# Antibody mutations against a putative pre-16S rRNA nuclease

The target is a putative pre-16S rRNA nuclease from a Planctomycetota bacterium.

Target sequence: MRNAGAALALDLGAKRCGLAVTDALRLSLQPLDALPHGLEDPRLADALASLFDERDLCTFVLGLPLNMDGSEGPAAQAVRACGARLAARFPAVRVTYQDERLSSKEAEELLREQGLHGRKARAARDSASALVILRDWIRAQEP

Starting antibody Fv, with heavy (HC) and light (LC) chains each numbered sequentially: VH: EVKLEESGGGLVQPGGSMKLSCAASGFDAGDYFMDWVRQSPEKGLEWVAEIGPKKNPGAIHYAESVKGRFTVSRDDSKSSVYLQMNSLRAEDTGIYYCSGINFQYWGQGTLVTVSA VL: QVVLTQSPGIMSASPGEKVTITCSASSSLNDMYWFQQKPGTSPKLWIYSVSILASGVPARFRGSGSGTSYSLTISRMEAEDAATYYCQQTDFYPFTFGGGTKLEIK

All structures and binding outcomes here are computer predictions, not measurements.

## HC Phe33 and the LC CDR2 loop

Is the mutant combining HC Phe33 to Trp, LC Ile52 to Val and LC Phe92 to Leu predicted to lose affinity? Yes, a great deal, so the starting antibody remains the working design. In HC CDR1, Trp33 keeps target Arg94, trades Val93 for Cys58 and hydrogen-bonds to the Ala92 backbone. LC Val52 touches target Ala84, while LC Leu92 keeps Gln141 but loses Ala140. No single mutation can be blamed.

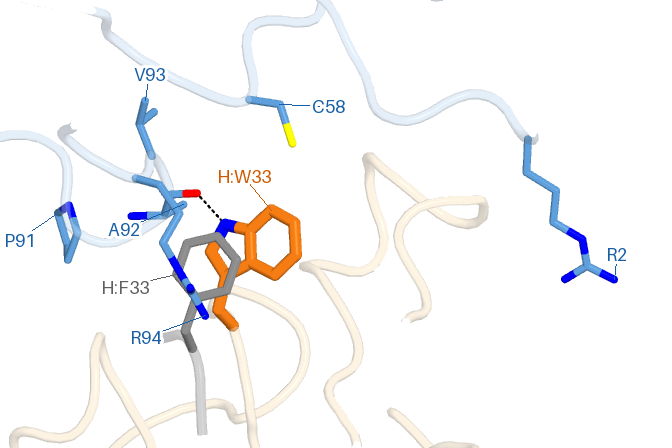
HC Phe33 to Trp near target Cys58, Ala92, Val93 and Arg94, with the old side chain gray, the new one orange and target residues blue. Each close-up shows one of several predicted models, with close polar atoms joined by dashes; the discussion ignores those that don't recur across predictions.

Is a mutant with HC Phe33 to Ile, LC Ser49 to Tyr and LC Val50 to Phe worth pursuing? No, its predicted binding is far worse. The original LC CDR2 residues are small and lie by target Arg80, so two rings may crowd that spot. The complex cannot be modelled reliably, however, and HC Phe33 loses its ring at the same time.

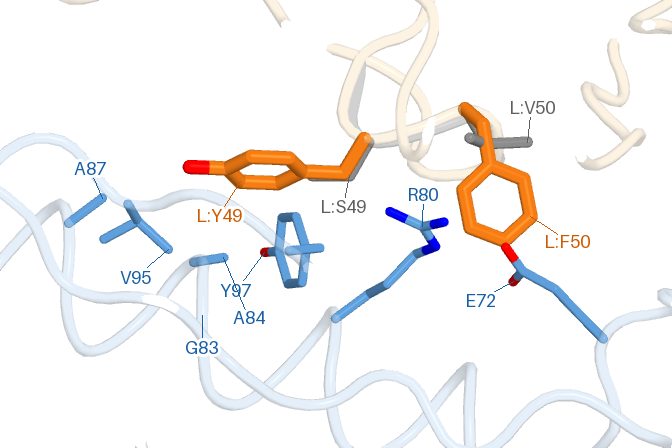
LC Ser49 to Tyr and Val50 to Phe, overlaid on the earlier design's pose near target Arg80 and Tyr97.

Might HC Phe33 to Gln alone be expected to weaken binding? Yes, poorer binding is expected. Gln33 still lies against target Arg94 and adds hydrogen bonds to it and to the Cys58 backbone, but loses Val93. These bonds apparently cannot replace the phenyl ring's packing.

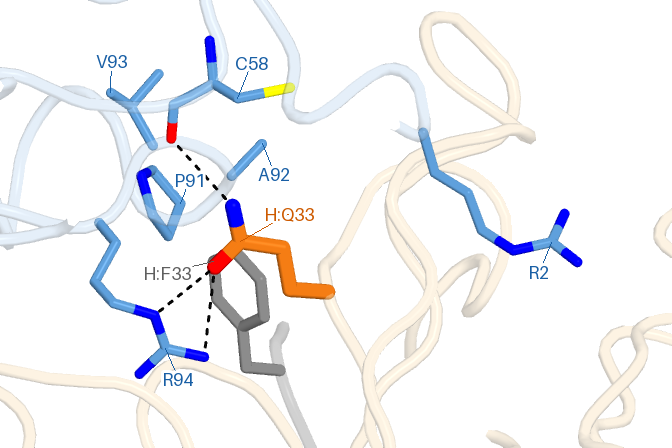
HC Phe33 to Gln beside target Cys58, Val93 and Arg94.

Is LC Ile52 to Trp a gain-of-affinity mutation? No, predicted affinity falls sharply. Ile52 only grazes target Arg80, whereas Trp52 rests on Ala81 in the same helix. The contacts do not explain so large a loss.

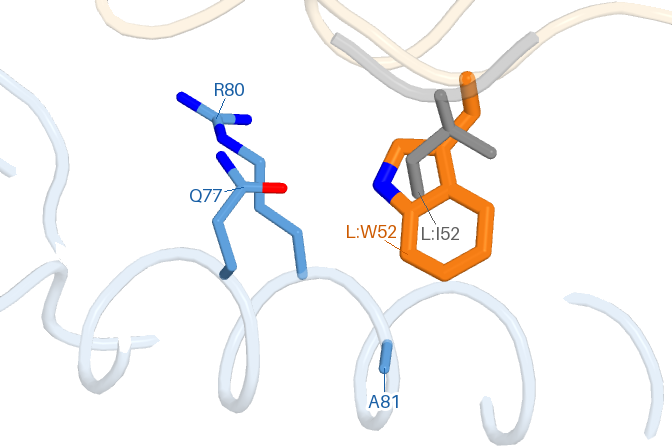
LC Ile52 to Trp beside target Gln77, Arg80 and Ala81.

## The region around target Arg80 and Tyr97

Does pairing HC Tyr32 to Glu with LC Asn30 to Thr cost affinity? Yes, the predicted loss is large, and no dependable binding position emerges. HC Tyr32 normally rests on target Pro91. Asn30, in LC CDR1, hydrogen-bonds to target Arg80 and the backbone of Tyr97 and Asp99. Shorter, branched Thr may not reproduce that network, though either mutation could be responsible.

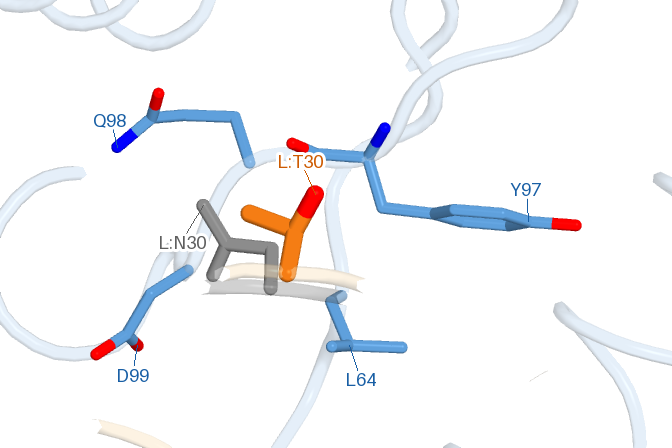
LC Asn30 to Thr, overlaid on the earlier design's pose near target Tyr97, Gln98 and Asp99.

Is the LC Val50 to Glu mutant worth pursuing? No, it is predicted to bind far worse, with its placement uncertain. Val50 packs against target Arg80, which already forms a salt bridge with LC Asp31. An opposite charge looks attractive here, but the site probably needs a compact nonpolar group.

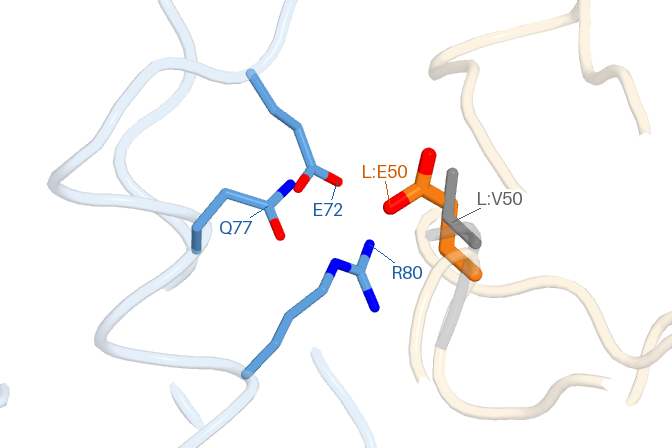
LC Val50 to Glu near target Glu72, Gln77 and Arg80.

## HC CDR2 and the CDR1 loops

Might HC Asn56 to His with LC Ser51 to Leu be expected to bind more poorly? No, it should bind better, and this mutant becomes the working design. HC Asn56 touches target Cys58. His56 also packs against Asp56 and Ala92, and hydrogen-bonds to Asp56 and the backbone of Leu57 and Ala92. LC Leu51 reaches target Arg80, where Ser had no steady contact. Both cover more of the target, and either may supply the gain.

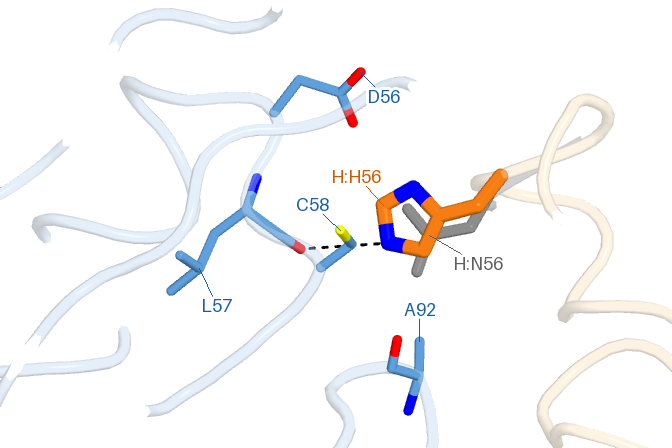
HC Asn56 to His among target Asp56, Leu57, Cys58 and Ala92.

Do HC Asp31 to Leu, LC Asn30 to Leu and LC Ser49 to Gln together raise affinity? No, predicted affinity drops steeply, leaving no trustworthy model of the complex. HC Asp31 and LC Ser49 make only glancing contacts beforehand. That makes LC Asn30 the natural suspect, since a Leu side chain cannot hydrogen-bond, but the mutation is not isolated.

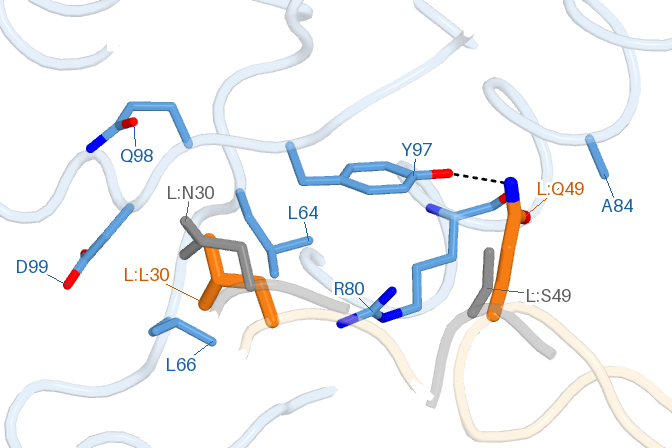
LC Asn30 to Leu and Ser49 to Gln near target Arg80, Tyr97, Gln98 and Asp99.

Does the mutant with HC Tyr32 to Leu and LC Tyr48 to Arg lose affinity? Yes, a loss is predicted. HC Leu32 keeps target Pro91 and adds Ala92, while the LC framework residue Arg48 gives up a faint touch on Ala84. Elsewhere, HC Asp35 gains a salt bridge to target Arg94, and HC His56 loses its bond to the Ala92 backbone. These mixed changes leave the cause unclear.

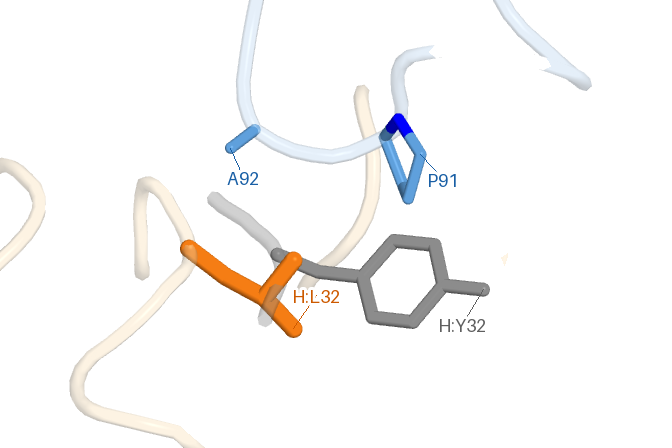
HC Tyr32 to Leu beside target Pro91 and Ala92.

Is the HC Lys55 to Glu mutant worth pursuing? No, much weaker binding is predicted. Lys55 lies against target Phe52, whereas Glu55 only brushes Asp56 and Ala92. Losing that packing and placing a negative charge near target Asp56 plausibly both hurt.

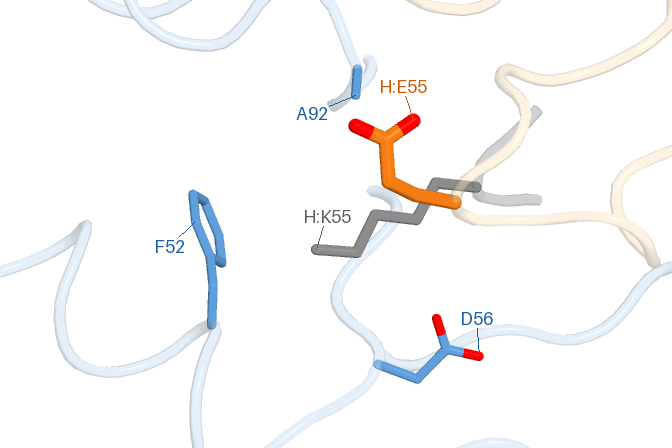
HC Lys55 to Glu near target Phe52, Asp56 and Ala92.

Might LC Asn30 to Phe, Ser49 to Asn and Phe92 to Tyr together be expected to bind more poorly? Yes, far more poorly, and the model finds no convincing arrangement. Phe30 removes the amide that bonds to the target's backbone, while Tyr92 adds a hydroxyl to a ring that contacts target Ala140 and Gln141. The result fits a need for LC Asn30 without proving it.

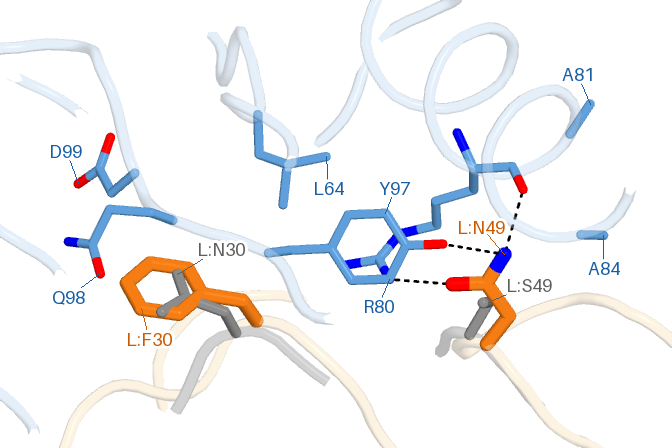
LC Asn30 to Phe and Ser49 to Asn near target Arg80, Tyr97 and Asp99.

Is HC Glu50 to Gln, with HC Lys55 to Phe and LC Asp91 to Arg, a gain-of-affinity combination? No, it greatly reduces predicted affinity. Neutral HC Gln50 loses the salt bridge to target Arg94, and HC Phe55 contacts target Arg55 instead of Phe52. LC Arg91 swaps a light touch on target Gln141 for a hydrogen bond to Gln98. The lost charge pair may matter, but its share is unknown.

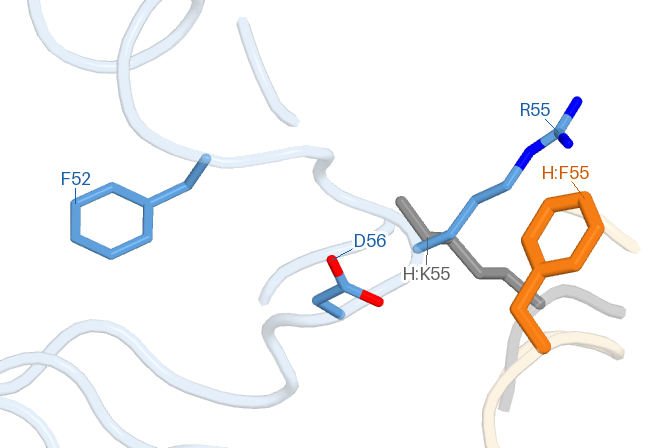
HC Lys55 to Phe near target Phe52, Arg55 and Asp56.

## Around the target's N-terminus, Arg94 and Tyr97

Does the HC His56 to Phe mutant lose affinity? No, it is predicted to gain affinity and becomes the working design. Phe56 gives up the histidine's hydrogen bonds and its contact with target Ala92, but spreads across Ala4, Gly5, Asp56, Leu57 and Cys58. Broad ring packing seems to matter more here than polar bonds.

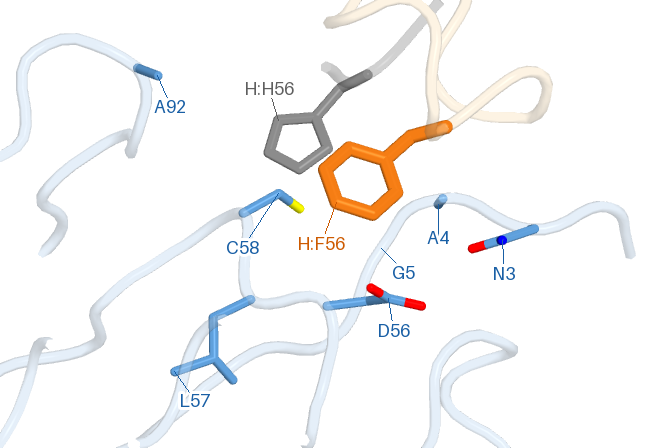
HC His56 to Phe among target Ala4, Gly5, Asp56, Leu57 and Cys58.

Is a mutant with HC Phe33 to Tyr, LC Asp31 to Tyr and LC Asp91 to Ser worth pursuing? No, predicted binding is much poorer, and its geometry is unresolved. Beforehand, HC Phe33 rests on target Arg94, LC Asp31 pairs with Arg80, and the LC Asp91 backbone bonds to Gln141. Tyr31 cannot form that salt bridge, which is one possible cause.

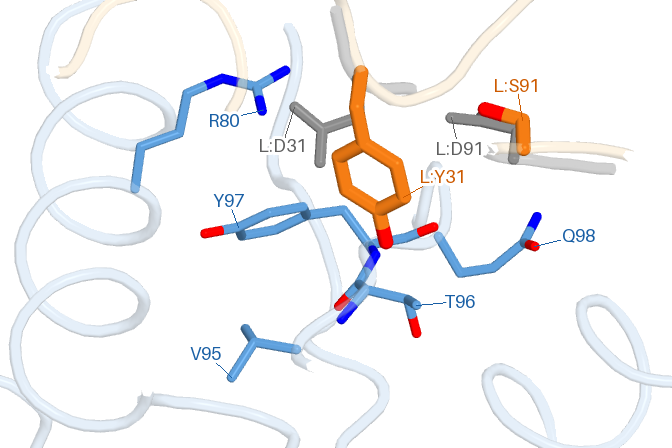
LC Asp31 to Tyr and Asp91 to Ser, overlaid on the earlier design's pose near target Arg80, Tyr97 and Gln98.

Might LC Ser49 to Asn alone be expected to weaken binding? Yes, it should bind worse. Both residues hydrogen-bond to target Tyr97, and Asn also packs against it, so the contacts offer no explanation. Space may simply be tight.

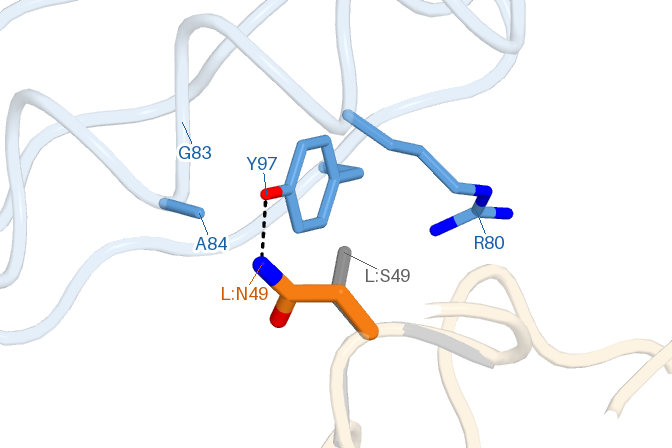
LC Ser49 to Asn near target Arg80, Ala84 and Tyr97.

Do HC Asp31 to Gln and Phe33 to Tyr together improve affinity? No, the predicted decline is large. Gln31 stays peripheral, and Tyr33 still lies on target Arg94. However, HC Tyr32 loses target Ala92, and HC Gly58 loses its backbone hydrogen bond with target Asn3. The pair may shift the HC loops slightly.

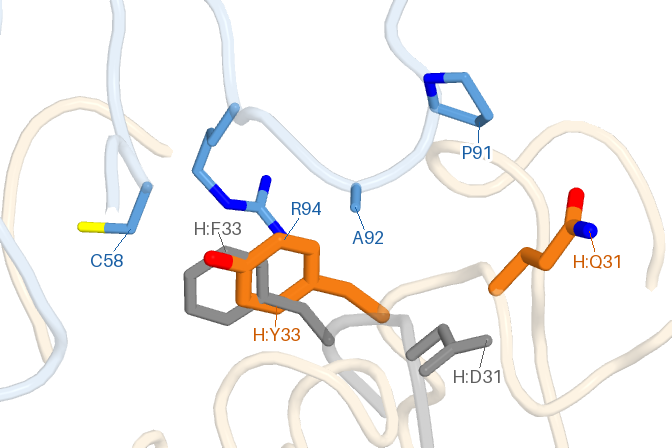
HC Asp31 to Gln and Phe33 to Tyr near target Pro91, Ala92 and Arg94.

Does the mutant with HC Pro53 to Arg, HC Phe103 to Tyr and LC Leu51 to Ile lose affinity? No, predicted affinity rises, and it becomes the working design. Where HC Pro53 hardly reaches target Ala92, Arg53 packs against Phe52 and Ala92 and hydrogen-bonds to the Leu57 backbone. HC Phe56 also picks up target Asn3. HC Tyr103, in CDR3, loses a faint contact with target Arg94, and LC Ile51 keeps Gln77 and Arg80. HC Arg53 is the likeliest contributor, though it is not tested alone.

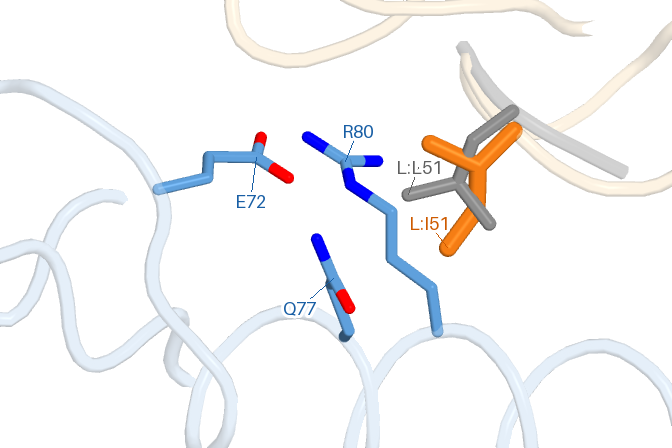
LC Leu51 to Ile beside target Glu72, Gln77 and Arg80.

## The whole interface

This working design is the best overall, with a confidently modelled interface and far better predicted binding than the starting antibody. It carries HC Pro53 to Arg, HC Asn56 to Phe, HC Phe103 to Tyr and LC Ser51 to Ile.

Final sequence: VH: EVKLEESGGGLVQPGGSMKLSCAASGFDAGDYFMDWVRQSPEKGLEWVAEIGRKKFPGAIHYAESVKGRFTVSRDDSKSSVYLQMNSLRAEDTGIYYCSGINYQYWGQGTLVTVSA VL: QVVLTQSPGIMSASPGEKVTITCSASSSLNDMYWFQQKPGTSPKLWIYSVIILASGVPARFRGSGSGTSYSLTISRMEAEDAATYYCQQTDFYPFTFGGGTKLEIK

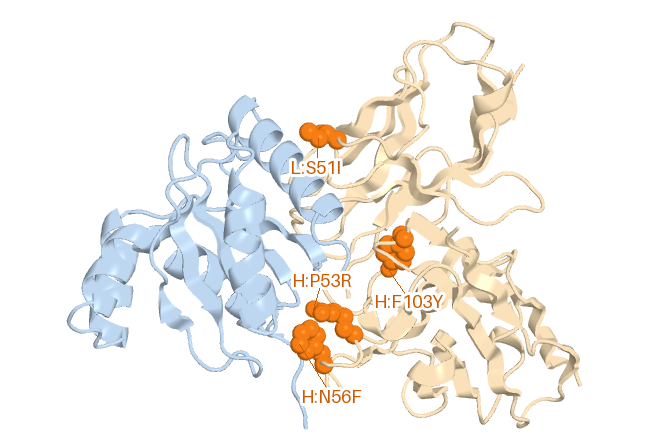
The final complex, with the target pale blue, the binder pale orange and side chains that differ from the start as orange spheres.

The predictions favor an HC CDR2 that covers the target's N-terminal loop and its Phe52 to Cys58 region. Phe at HC 56 and Lys at HC 55, which pairs with target Asp56 in the final model, have the most direct support. A long, hydrogen-bonding Arg at HC 53 appears useful too. Around target Arg94, they favor keeping the HC Phe33 ring and the HC Glu50 charge, with HC Tyr32 on nearby Pro91.

Around target Arg80 and Tyr97, the favored LC residues are a hydrogen-bonding Asn30, an acidic Asp31, a small Ser49 and aliphatic side chains at 50, 51 and 52. The evidence for LC 30, 31 and 51, and for HC 32, 50 and 53, comes only from combined mutations.

The clearest things to avoid are Glu at HC 55 or LC 50, Trp at LC 52, Gln at HC 33 and Asn at LC 49. Extra hydrogen bonds or contacts do not by themselves guarantee better predicted binding to this target.